Side-chain swaps in a nanobody against a Knr4/Smi1-like protein

A phenylalanine projects from a loop of the target, beside a run of acidic residues, and the starting nanobody closes around its ring. The target is a Knr4/Smi1-like domain-containing protein from an unclassified Chryseobacterium, and the sequence may be just one domain of it. All structures and outcomes here come from computation, and no affinity has been measured.

Target: MKKVIFINKGLNNEDIKAVKCVDDKYMLLSYFVGQFRFLDDIQEVIDDLENVKNGLQTWGDIIYPLGNNWDIGYGNGSLDVENNVAYFLTGNKYNKSFKIPIQEFIDIMKDWKVFMT

Starting nanobody: QVQLVESGGGLVQAGGSLRLSCAASGFTVKYNNMHWYRQAPGKEREWVAAIVTRNDRTHYADSVKGRFTISRDNAKNTVYLQMNSLKPEDTAVYYCNVLIFSISDPFDEYWGQGTQVTVSA

Folding the sequences together gives this model.
């Protein structure tokens, strides 16, 4: 069963594509994926994750130059990637921490790119 | 309460320049992707430009690329659209927009009131 689905949300006579979690425990995943709305930005996330998976960079190498941990919605949570596992870590009481394999995360990002095309 | 207030529109001759401002309150511009849209009379609203939080990247519609520049001043919580080499086809109401995370719906969408730009031949 998929952890997120991609939807069309009609607003102001335009379809706006979005990511919705199928279970509230995956809320941070839906927030993270759905924030990238331009194909080259989505591709950059895919490339970063693939580089980490292949040992070419660490997650720290990617996020350190940005001056922040990769916060999800600034206070809702954060993303850490280590040992080919993506850790979605809550920053509040309204959502939950969880982990997924890095390859599953890459596949979700690729599927989002296709949906946004 | 989220509020977006556009200003800086007006009448300008073709080839001229204008700078639009979008003053934001109720959220922090630095931490949100910000957009400009426009709507010409009798046409559907169209996307113009975005500034995103990741790497402060900017994106532009093909029709404005090279002429328009989106930027932000985080200290003033304000987004700008610098419009150069204006053409009559740039005539429209310009709107500022933000999508902010929502628990039950992936996001809530907010718009300003718009500011009129009129480019005369």
């Amino acid at each position: 069963m998929k952890k997120v689905i991609f939807i069309n949300k009609g607003l102001n006579n335009e379809d706006i594509k979005a990511v919705k979690c199928v279970d509230d425990k995956y809320m941070l995943l839906s927030y993270f994926v759905g924030q990238f709305r331009f194909l080259d930005d989505i591709q950059e996330v895919i490339d970063d994750l693939e580089n980490v998976k292949n040992g070419l960079q660490t997650w720290g190498d990617i996020i350190y130059p940005l001056g922040n941990n990769w916060d999800i919605g600034y206070g809702n949570g954060s993303l850490d990637v280590e040992n080919n596992v993506a850790y979605f870590l809550t920053g509040n009481k309204y959502n939950k921490s969880f982990k997924i394999p890095i390859q599953e995360f890459i596949d979700i990002m690729k599927d989002w790119k296709v949906f946004m095309t | 309460q989220v509020q977006l207030v556009e200003s800086g529109g007006g009448l300008v001759q073709a080839g001229g320049s204008l700078r639009l401002s979008c003053a934001a309150s109720g959220f922090t511009v630095k931490y949100n992707n910000m957009h400009w849209y426009r709507q010409a009379p009798g046409k559907e609203r169209e996307w113009v430009a975005a500034i995103v939080t990741r790497n402060d990247r900017t994106h532009y519609a093909d029709s404005v690329k090279g002429r328009f520049t989106i930027s932000r001043d985080n200290a003033k919580n304000t987004v700008y659209l610098q419009m150069n080499s204006l053409k009559p086809e740039d005539t429209a109401v310009y709107y500022c927009n933000v999508l902010i995370f929502s628990i039950s719906d992936p996001f809530d969408e907010y718009w300003g009131q718009g500011t009129q730009v009129t480019v005369s031949a």

Numbering runs sequentially along each chain, not by an antibody scheme. That phenylalanine is target Phe38, surrounded by binder Trp47, Ala50, Val52 and His59. The binder's CDR2 loop faces the acidic residues, CDR1 meets target Gln35 and Tyr74, and CDR3 reaches the strands bearing target Lys9, Ile16 and Ala18. Both chains have a Tyr31. Every swap is in the binder, and each mutant is built on and compared with the incumbent, the best design so far.

1. True or false: relative to the starting design, Thr53→Leu + His59→Met is predicted to favor binding. Result: False; it is predicted to disfavor binding greatly, and no reliable complex emerges. In CDR2, Thr53 only grazes target Gln35, while His59 lies against target Phe38 and hydrogen-bonds to Asp41. Methionine cannot supply that bond, a plausible cost, though the two swaps are not separated. The starting design remains the incumbent.

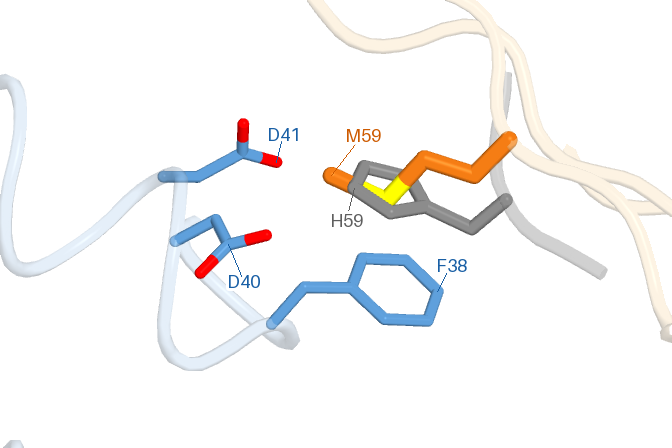
His59→Met near target Phe38, Asp40 and Asp41, with the old side chain gray, the new one orange and target residues blue. Throughout, dashed lines are the polar contacts of just the one model drawn; the description keeps to bonds found in a majority of the models.

2. Is Tyr31→Lys + Phe101→Leu + Phe107→Asp a predicted gain in affinity? Result: No, predicted affinity falls sharply, and the mutant is dropped. In the incumbent, binder Tyr31 rests on target Tyr74, Phe101 on target Tyr31, and Phe107 on target Lys9, Ile16 and Ala18. Stripping out these rings and putting charges in two of their places probably sacrifices nonpolar contact, but the mutant has no dependable placement to inspect.

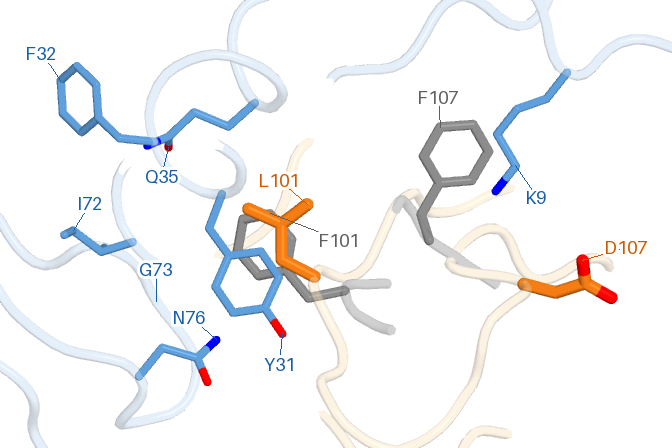
Phe101→Leu and Phe107→Asp with target residues including Lys9, Tyr31 and Gly73.

3. Weaker or stronger in the model: the binder with Ala50→Leu + Asn55→Trp + Phe107→Leu? Result: Much weaker, with no trustworthy binding arrangement, so the incumbent stays. In CDR2, Ala50 touches target Phe38 and Asn55 touches target Leu66. Both replacements are bulkier and may crowd their neighbors, while CDR3 gives up a ring. Any of these could be responsible.

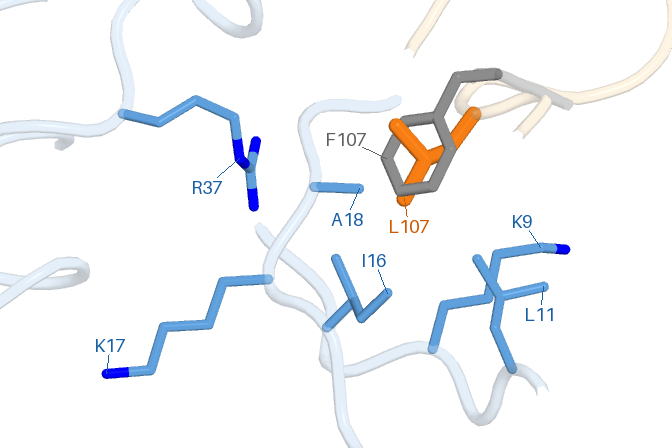
Phe107→Leu near target Lys9, Leu11, Ile16 and Ala18.

4. Is the Tyr31→Phe + Ala50→Leu mutant expected to bind the target worse? Result: Yes, far worse by prediction, and it is discarded. Again the binder cannot be placed with confidence. Phenylalanine preserves the ring that meets target Tyr74 and removes only a hydroxyl. Suspicion therefore falls on Leu50, shared with mutant 3, which may take up room that target Phe38 needs.

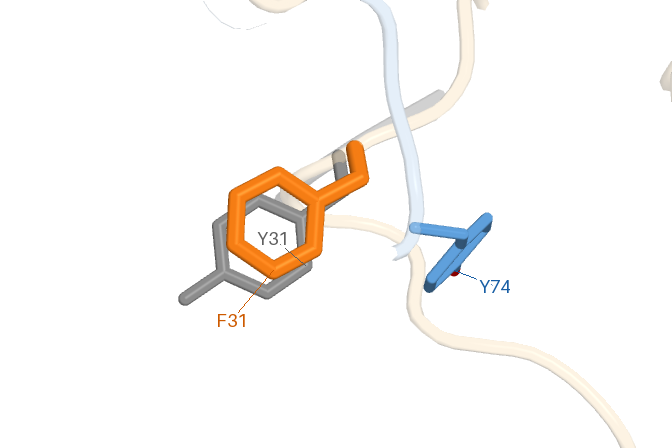
Tyr31→Phe beside target Tyr74.

5. True or false: relative to the incumbent, Thr53→Asp + Phe107→Ser would favor binding in the model. Result: False; modelled binding suffers badly, no credible complex forms, and neither swap is kept. Serine is too small and polar to cover target Ile16 and Ala18 as Phe107 does. Asp53, replacing a light touch on target Gln35, adds negative charge to a loop facing acidic residues. Both are plausible liabilities.

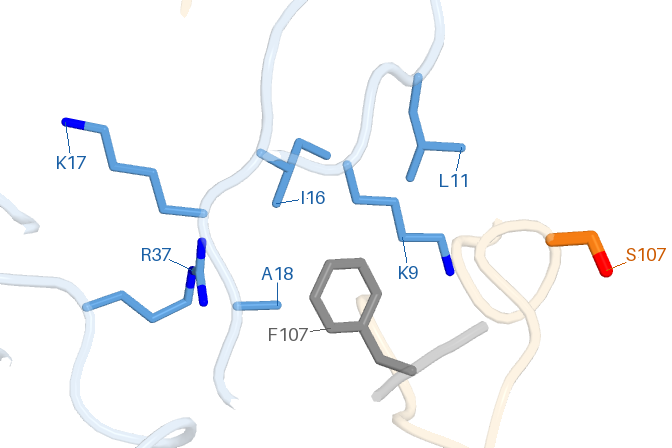
Phe107→Ser, laid onto the earlier design's pose, near target Lys9, Ile16 and Ala18.

6. Does Tyr31→Leu + Phe107→Leu count as a predicted gain of affinity? Result: No, it reduces predicted affinity, and the incumbent holds. Leu31 still meets target Tyr74. Leu107 keeps the backbone hydrogen bond to target Lys9 and the contacts with Ile16 and Ala18, but no longer nestles against Lys9. Binder Pro106 also leaves target Ile7 and Ala18. Binder Asp108 gains a salt bridge to Lys9 and Glu109 reaches Ile16, apparently too little compensation for the lost packing.

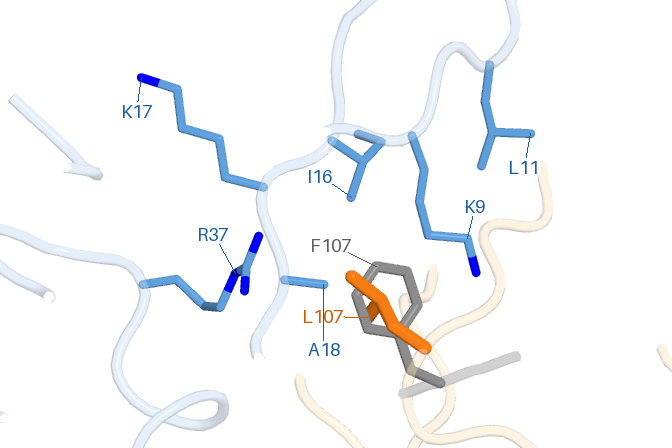
Phe107→Leu among target Lys9, Leu11, Ile16 and Ala18.

7. Weaker or stronger, as computed: the binder with Tyr31→Phe + Ser104→Asp? Result: Neither; it is about level, and the incumbent stays. Phe31 holds the contact with target Tyr74. Ser104 only brushed target Lys20, Asp104 finds no lasting partner, and binder Ile103 slips off target Met27. The hydroxyl at binder position 31 seems dispensable, which strengthens the case against Leu50 in mutant 4.

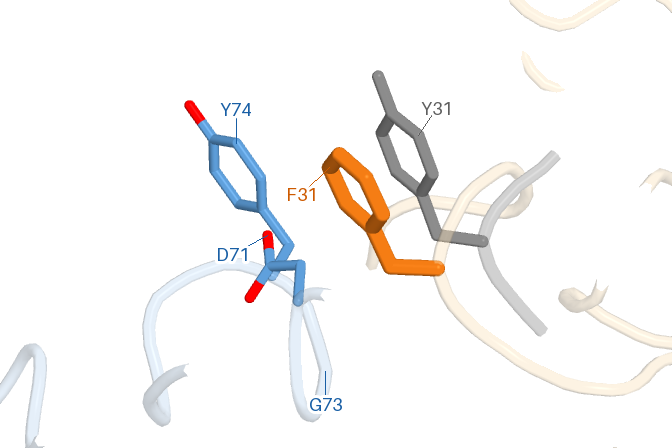
Tyr31→Phe with target Asp71, Gly73 and Tyr74.

8. Is the Asn33→Thr + Phe101→Ile + Phe107→Gln mutant predicted to bind worse? Result: Yes, predicted binding is much worse, and it is set aside. Asn33 in CDR1 hydrogen-bonds to the backbone of target Gln35, which the shorter threonine might not reach. CDR3 also loses its rings against target Tyr31 and the strands. With no convincing model of the complex, the blame cannot be divided.

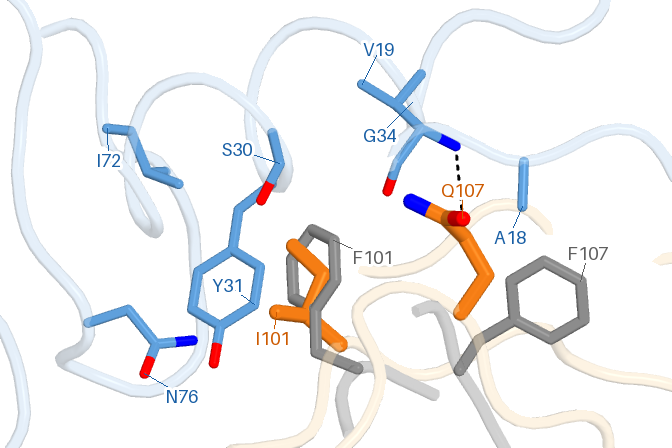
Phe107→Gln and Phe101→Ile with target residues including Ala18, Tyr31 and Ile72.

9. True or false: Val52→Ile + Glu109→Ile would improve on the incumbent's predicted binding. Result: False; predicted binding is essentially unaffected, so neither swap is adopted. Ile52 sits against target Phe38 as valine did. Glu109, late in CDR3, touches target Leu11 and hydrogen-bonds to Asn12, whereas Ile109 holds on to nothing. Those contacts seem to matter little, unless Ile52 offsets their loss.

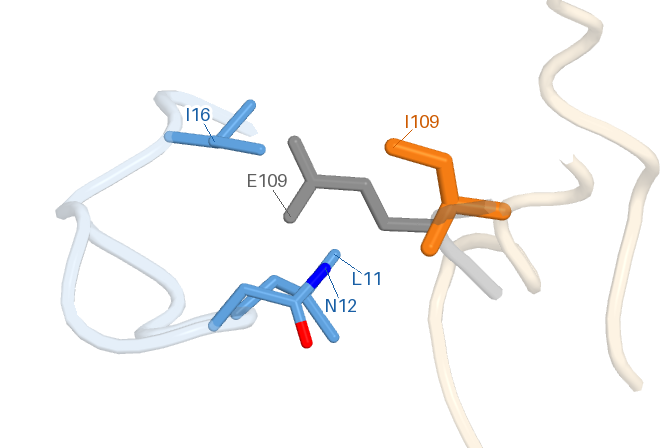
Glu109→Ile near target Leu11, Asn12 and Ile16.

10. Is Asn32→Tyr + Arg57→Lys a gain in computed affinity? Result: Yes, computed affinity improves, and this mutant becomes the incumbent. Arg57 forms salt bridges with target Asp41 and Glu44. Lys57 keeps these, adds Asp40 and lies against Asp41, suggesting that its slim, flexible side chain fits this acidic cluster well. Position 32 in CDR1 has no persistent target contact before or after, though an indirect contribution from tyrosine is possible.

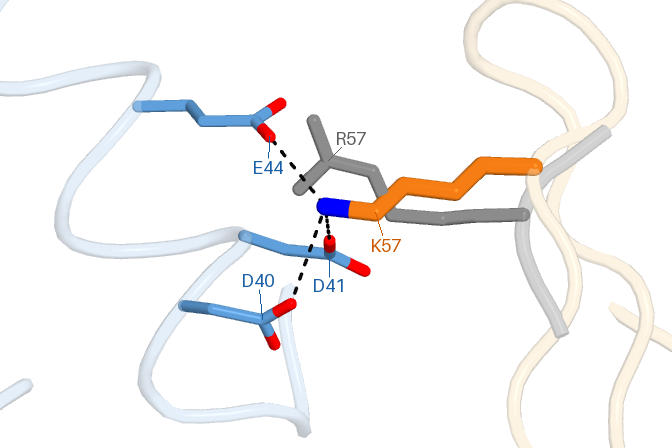
Arg57→Lys facing target Asp40, Asp41 and Glu44.

11. Weaker or stronger by prediction: the binder with Tyr31→Phe + Val52→His + Asp105→Ser? Result: Much weaker, and the incumbent stays. Phe31 keeps target Tyr74 and adds Asp71. His52, however, leaves target Phe38 for Phe36, Ser105 gives up the salt bridge to target Lys9, and binder Phe101 loses target Gly73. Since Phe31 was tolerated earlier, the likelier causes are the polar ring at 52 and the lost charge at 105.

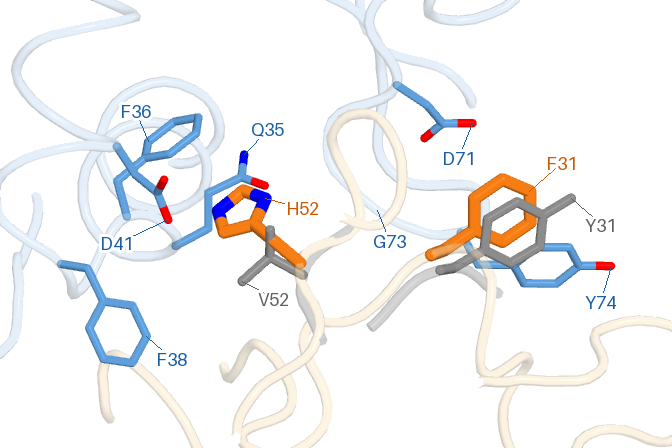
Tyr31→Phe and Val52→His with target residues including Phe36, Phe38, Asp71 and Tyr74.

12. Does the model have the Tyr31→Ser + Phe101→Val mutant binding worse? Result: Yes, modelled binding is far worse, and the swaps are dropped. Ser31 scarcely reaches target Tyr74, and Val101 keeps target Tyr31 but loses Gly73. Farther away, binder Val52 comes off target Phe38. Shrinking both rings may, in this incumbent, loosen the fit beyond their immediate neighbors.

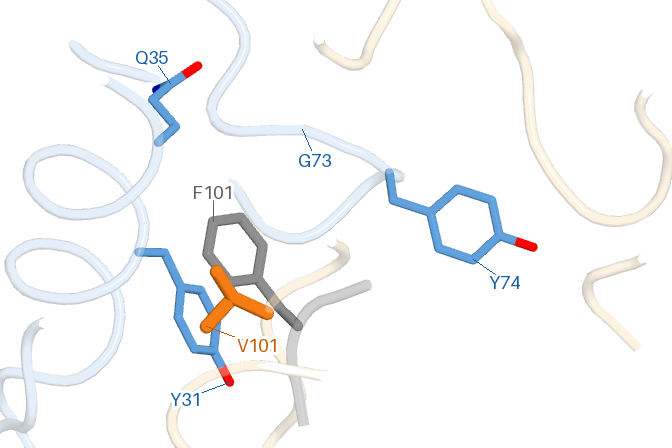
Phe101→Val near target Tyr31, Gln35, Gly73 and Tyr74.

13. True or false: relative to the incumbent, Ile103→Pro + Ser104→Pro is expected to favor binding. Result: True; predicted binding improves, and both prolines are carried forward. Ile103 has only glancing contact with target Met27 and Tyr31, while Pro103 settles against both of these helix residues. Pro104, like serine, just skims target Lys20. Proline restricts the backbone, so the pair may hold CDR3 in a suitable shape. The gain comes even though binder Asp105 loses its salt bridge to target Lys9.

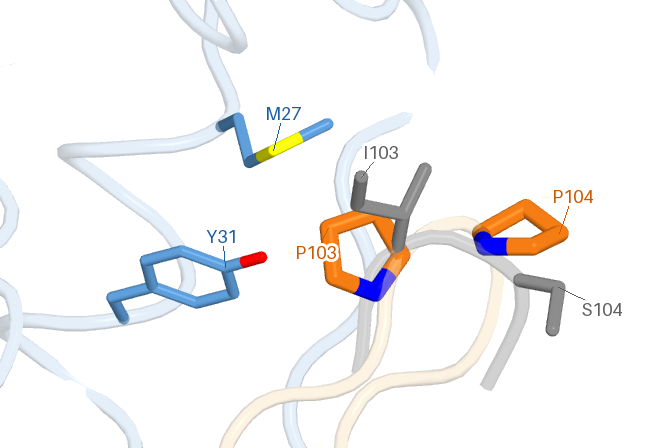
Ile103→Pro and Ser104→Pro with target Met27 and Tyr31.

14. On this incumbent, is Tyr31→Ser + Phe101→Val a predicted gain of affinity? Result: No, predicted affinity is about unchanged, and the incumbent stays. Ser31 trades firm contact with target Tyr74 for a light touch on it and Gly73. Val101 loses Gly73 but retains target Tyr31 and Tyr74. These same swaps were very costly in mutant 12, so the prolines evidently make the design more forgiving, perhaps by steadying CDR3.

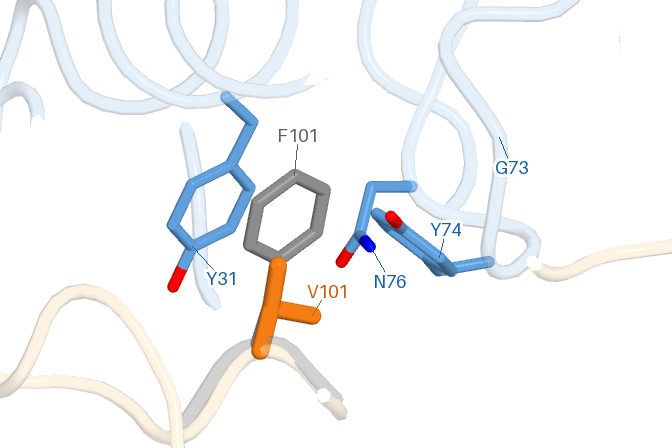
Phe101→Val with target Tyr31, Gly73, Tyr74 and Asn76.

15. Weaker or stronger in the model: the binder with Asn55→Pro + Phe101→Val? Result: Weaker, so it is not kept. Asn55 rests on target Leu66, whereas Pro55 here only grazes target Glu44. Binder Arg54 loses its salt bridges to target Glu44 and Asp48, and Lys57 loses Asp40. Val101 again gives up target Gly73, as in the tolerated mutant 14, so the disturbed CDR2 charge pairs are the likelier cost.

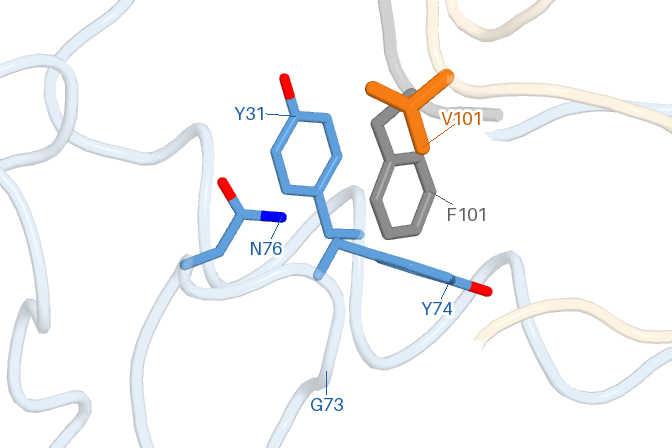
Phe101→Val beside target Tyr31, Gly73 and Tyr74.

16. Is the Tyr31→His + Tyr32→Asn + Asp105→Asn mutant expected to bind worse? Result: Yes, worse by prediction, and the incumbent stands. His31 preserves contact with target Tyr74. Binder Tyr32 by now also leans on Tyr74, and returning it to asparagine removes that contact. Position 105 merely shifts a faint touch from target Lys9 to target Tyr31. Tyr32 may therefore be useful, although no mutant tests it alone.

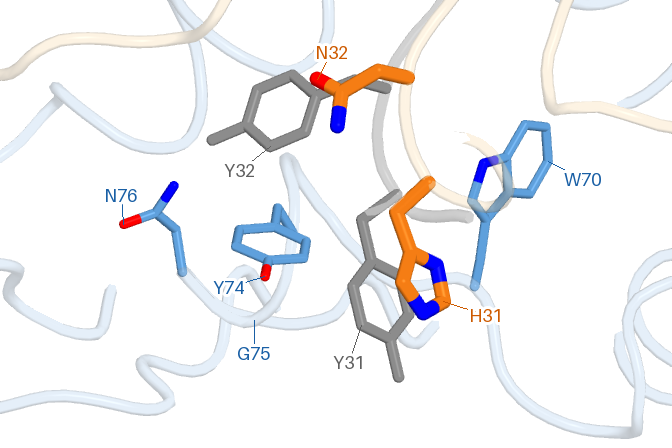
Tyr31→His and Tyr32→Asn near target Trp70, Tyr74 and Asn76.

17. True or false: relative to the incumbent, Asn55→Pro + Asp56→Gly + Asp105→Glu would favor modelled binding. Result: True; modelled binding improves, and this mutant takes over. Asp105 hardly reaches target Lys9, but the longer Glu105 forms a salt bridge with it, plus a backbone hydrogen bond to target Tyr31. Pro55 now keeps the contact with target Leu66, unlike in mutant 15. Neither Asp56 nor Gly56 engages the target, but glycine may give the turn freedom to accommodate proline. Binder Arg54 leaves Leu66, and Glu109 comes near the like-charged target Glu14. No single swap can be credited.

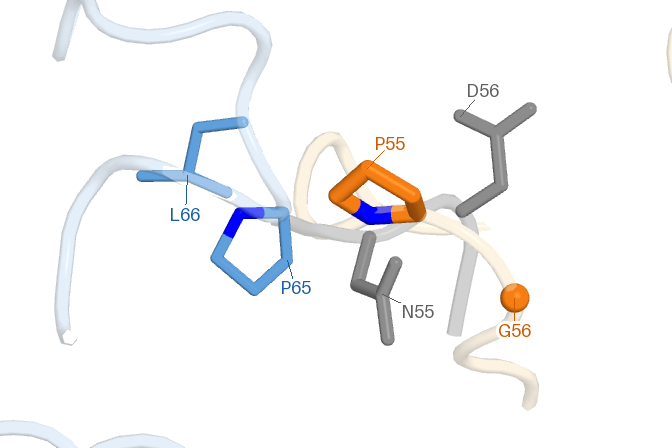
Asn55→Pro and Asp56→Gly near target Pro65 and Leu66.

Mutant 17 is the best design overall, with a confidently modelled interface and predicted binding far better than the start. It carries Asn32→Tyr + Asn55→Pro + Asp56→Gly + Arg57→Lys + Ile103→Pro + Ser104→Pro + Asp105→Glu.

Final nanobody: QVQLVESGGGLVQAGGSLRLSCAASGFTVKYYNMHWYRQAPGKEREWVAAIVTRPGKTHYADSVKGRFTISRDNAKNTVYLQMNSLKPEDTAVYYCNVLIFSPPEPFDEYWGQGTQVTVSA

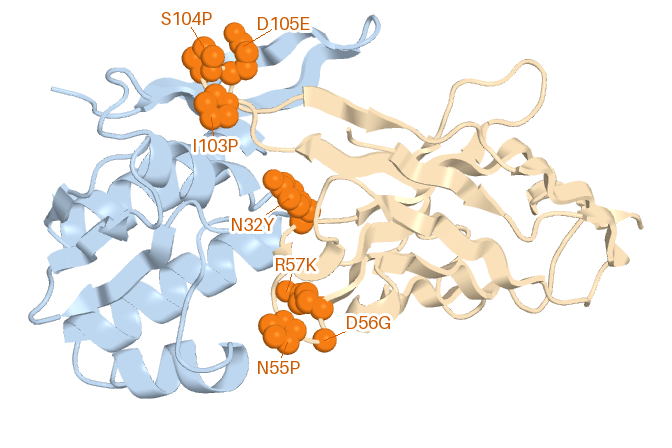
The final complex, target pale blue and binder pale orange, with side chains that differ from the start as orange spheres.

The predictions favor a snug enclosure for target Phe38: binder Trp47 and His59, small Ala50, and valine or isoleucine at 52. They favor positive side chains at binder 54 and 57 against target Asp40, Asp41, Glu44 and Asp48, with Asn33 bonding to the backbone of target Gln35.

In CDR3 they favor Phe107 over the target's strands, prolines at 103 and 104 near target Met27 and Tyr31, and an acid at 105 long enough to reach target Lys9. Rings at binder 31, 32 and 101 suit the target's tyrosines, though those at 31 and 101 matter less once the prolines are present.

The predictions argue against bulk at 50, histidine at 52, smaller or polar residues at 107, and changes that pull CDR2 off the acidic cluster. Pro55 fares well only in the mutant that also has Gly56 and Glu105. Because every mutant combines swaps, each of these preferences is an inference.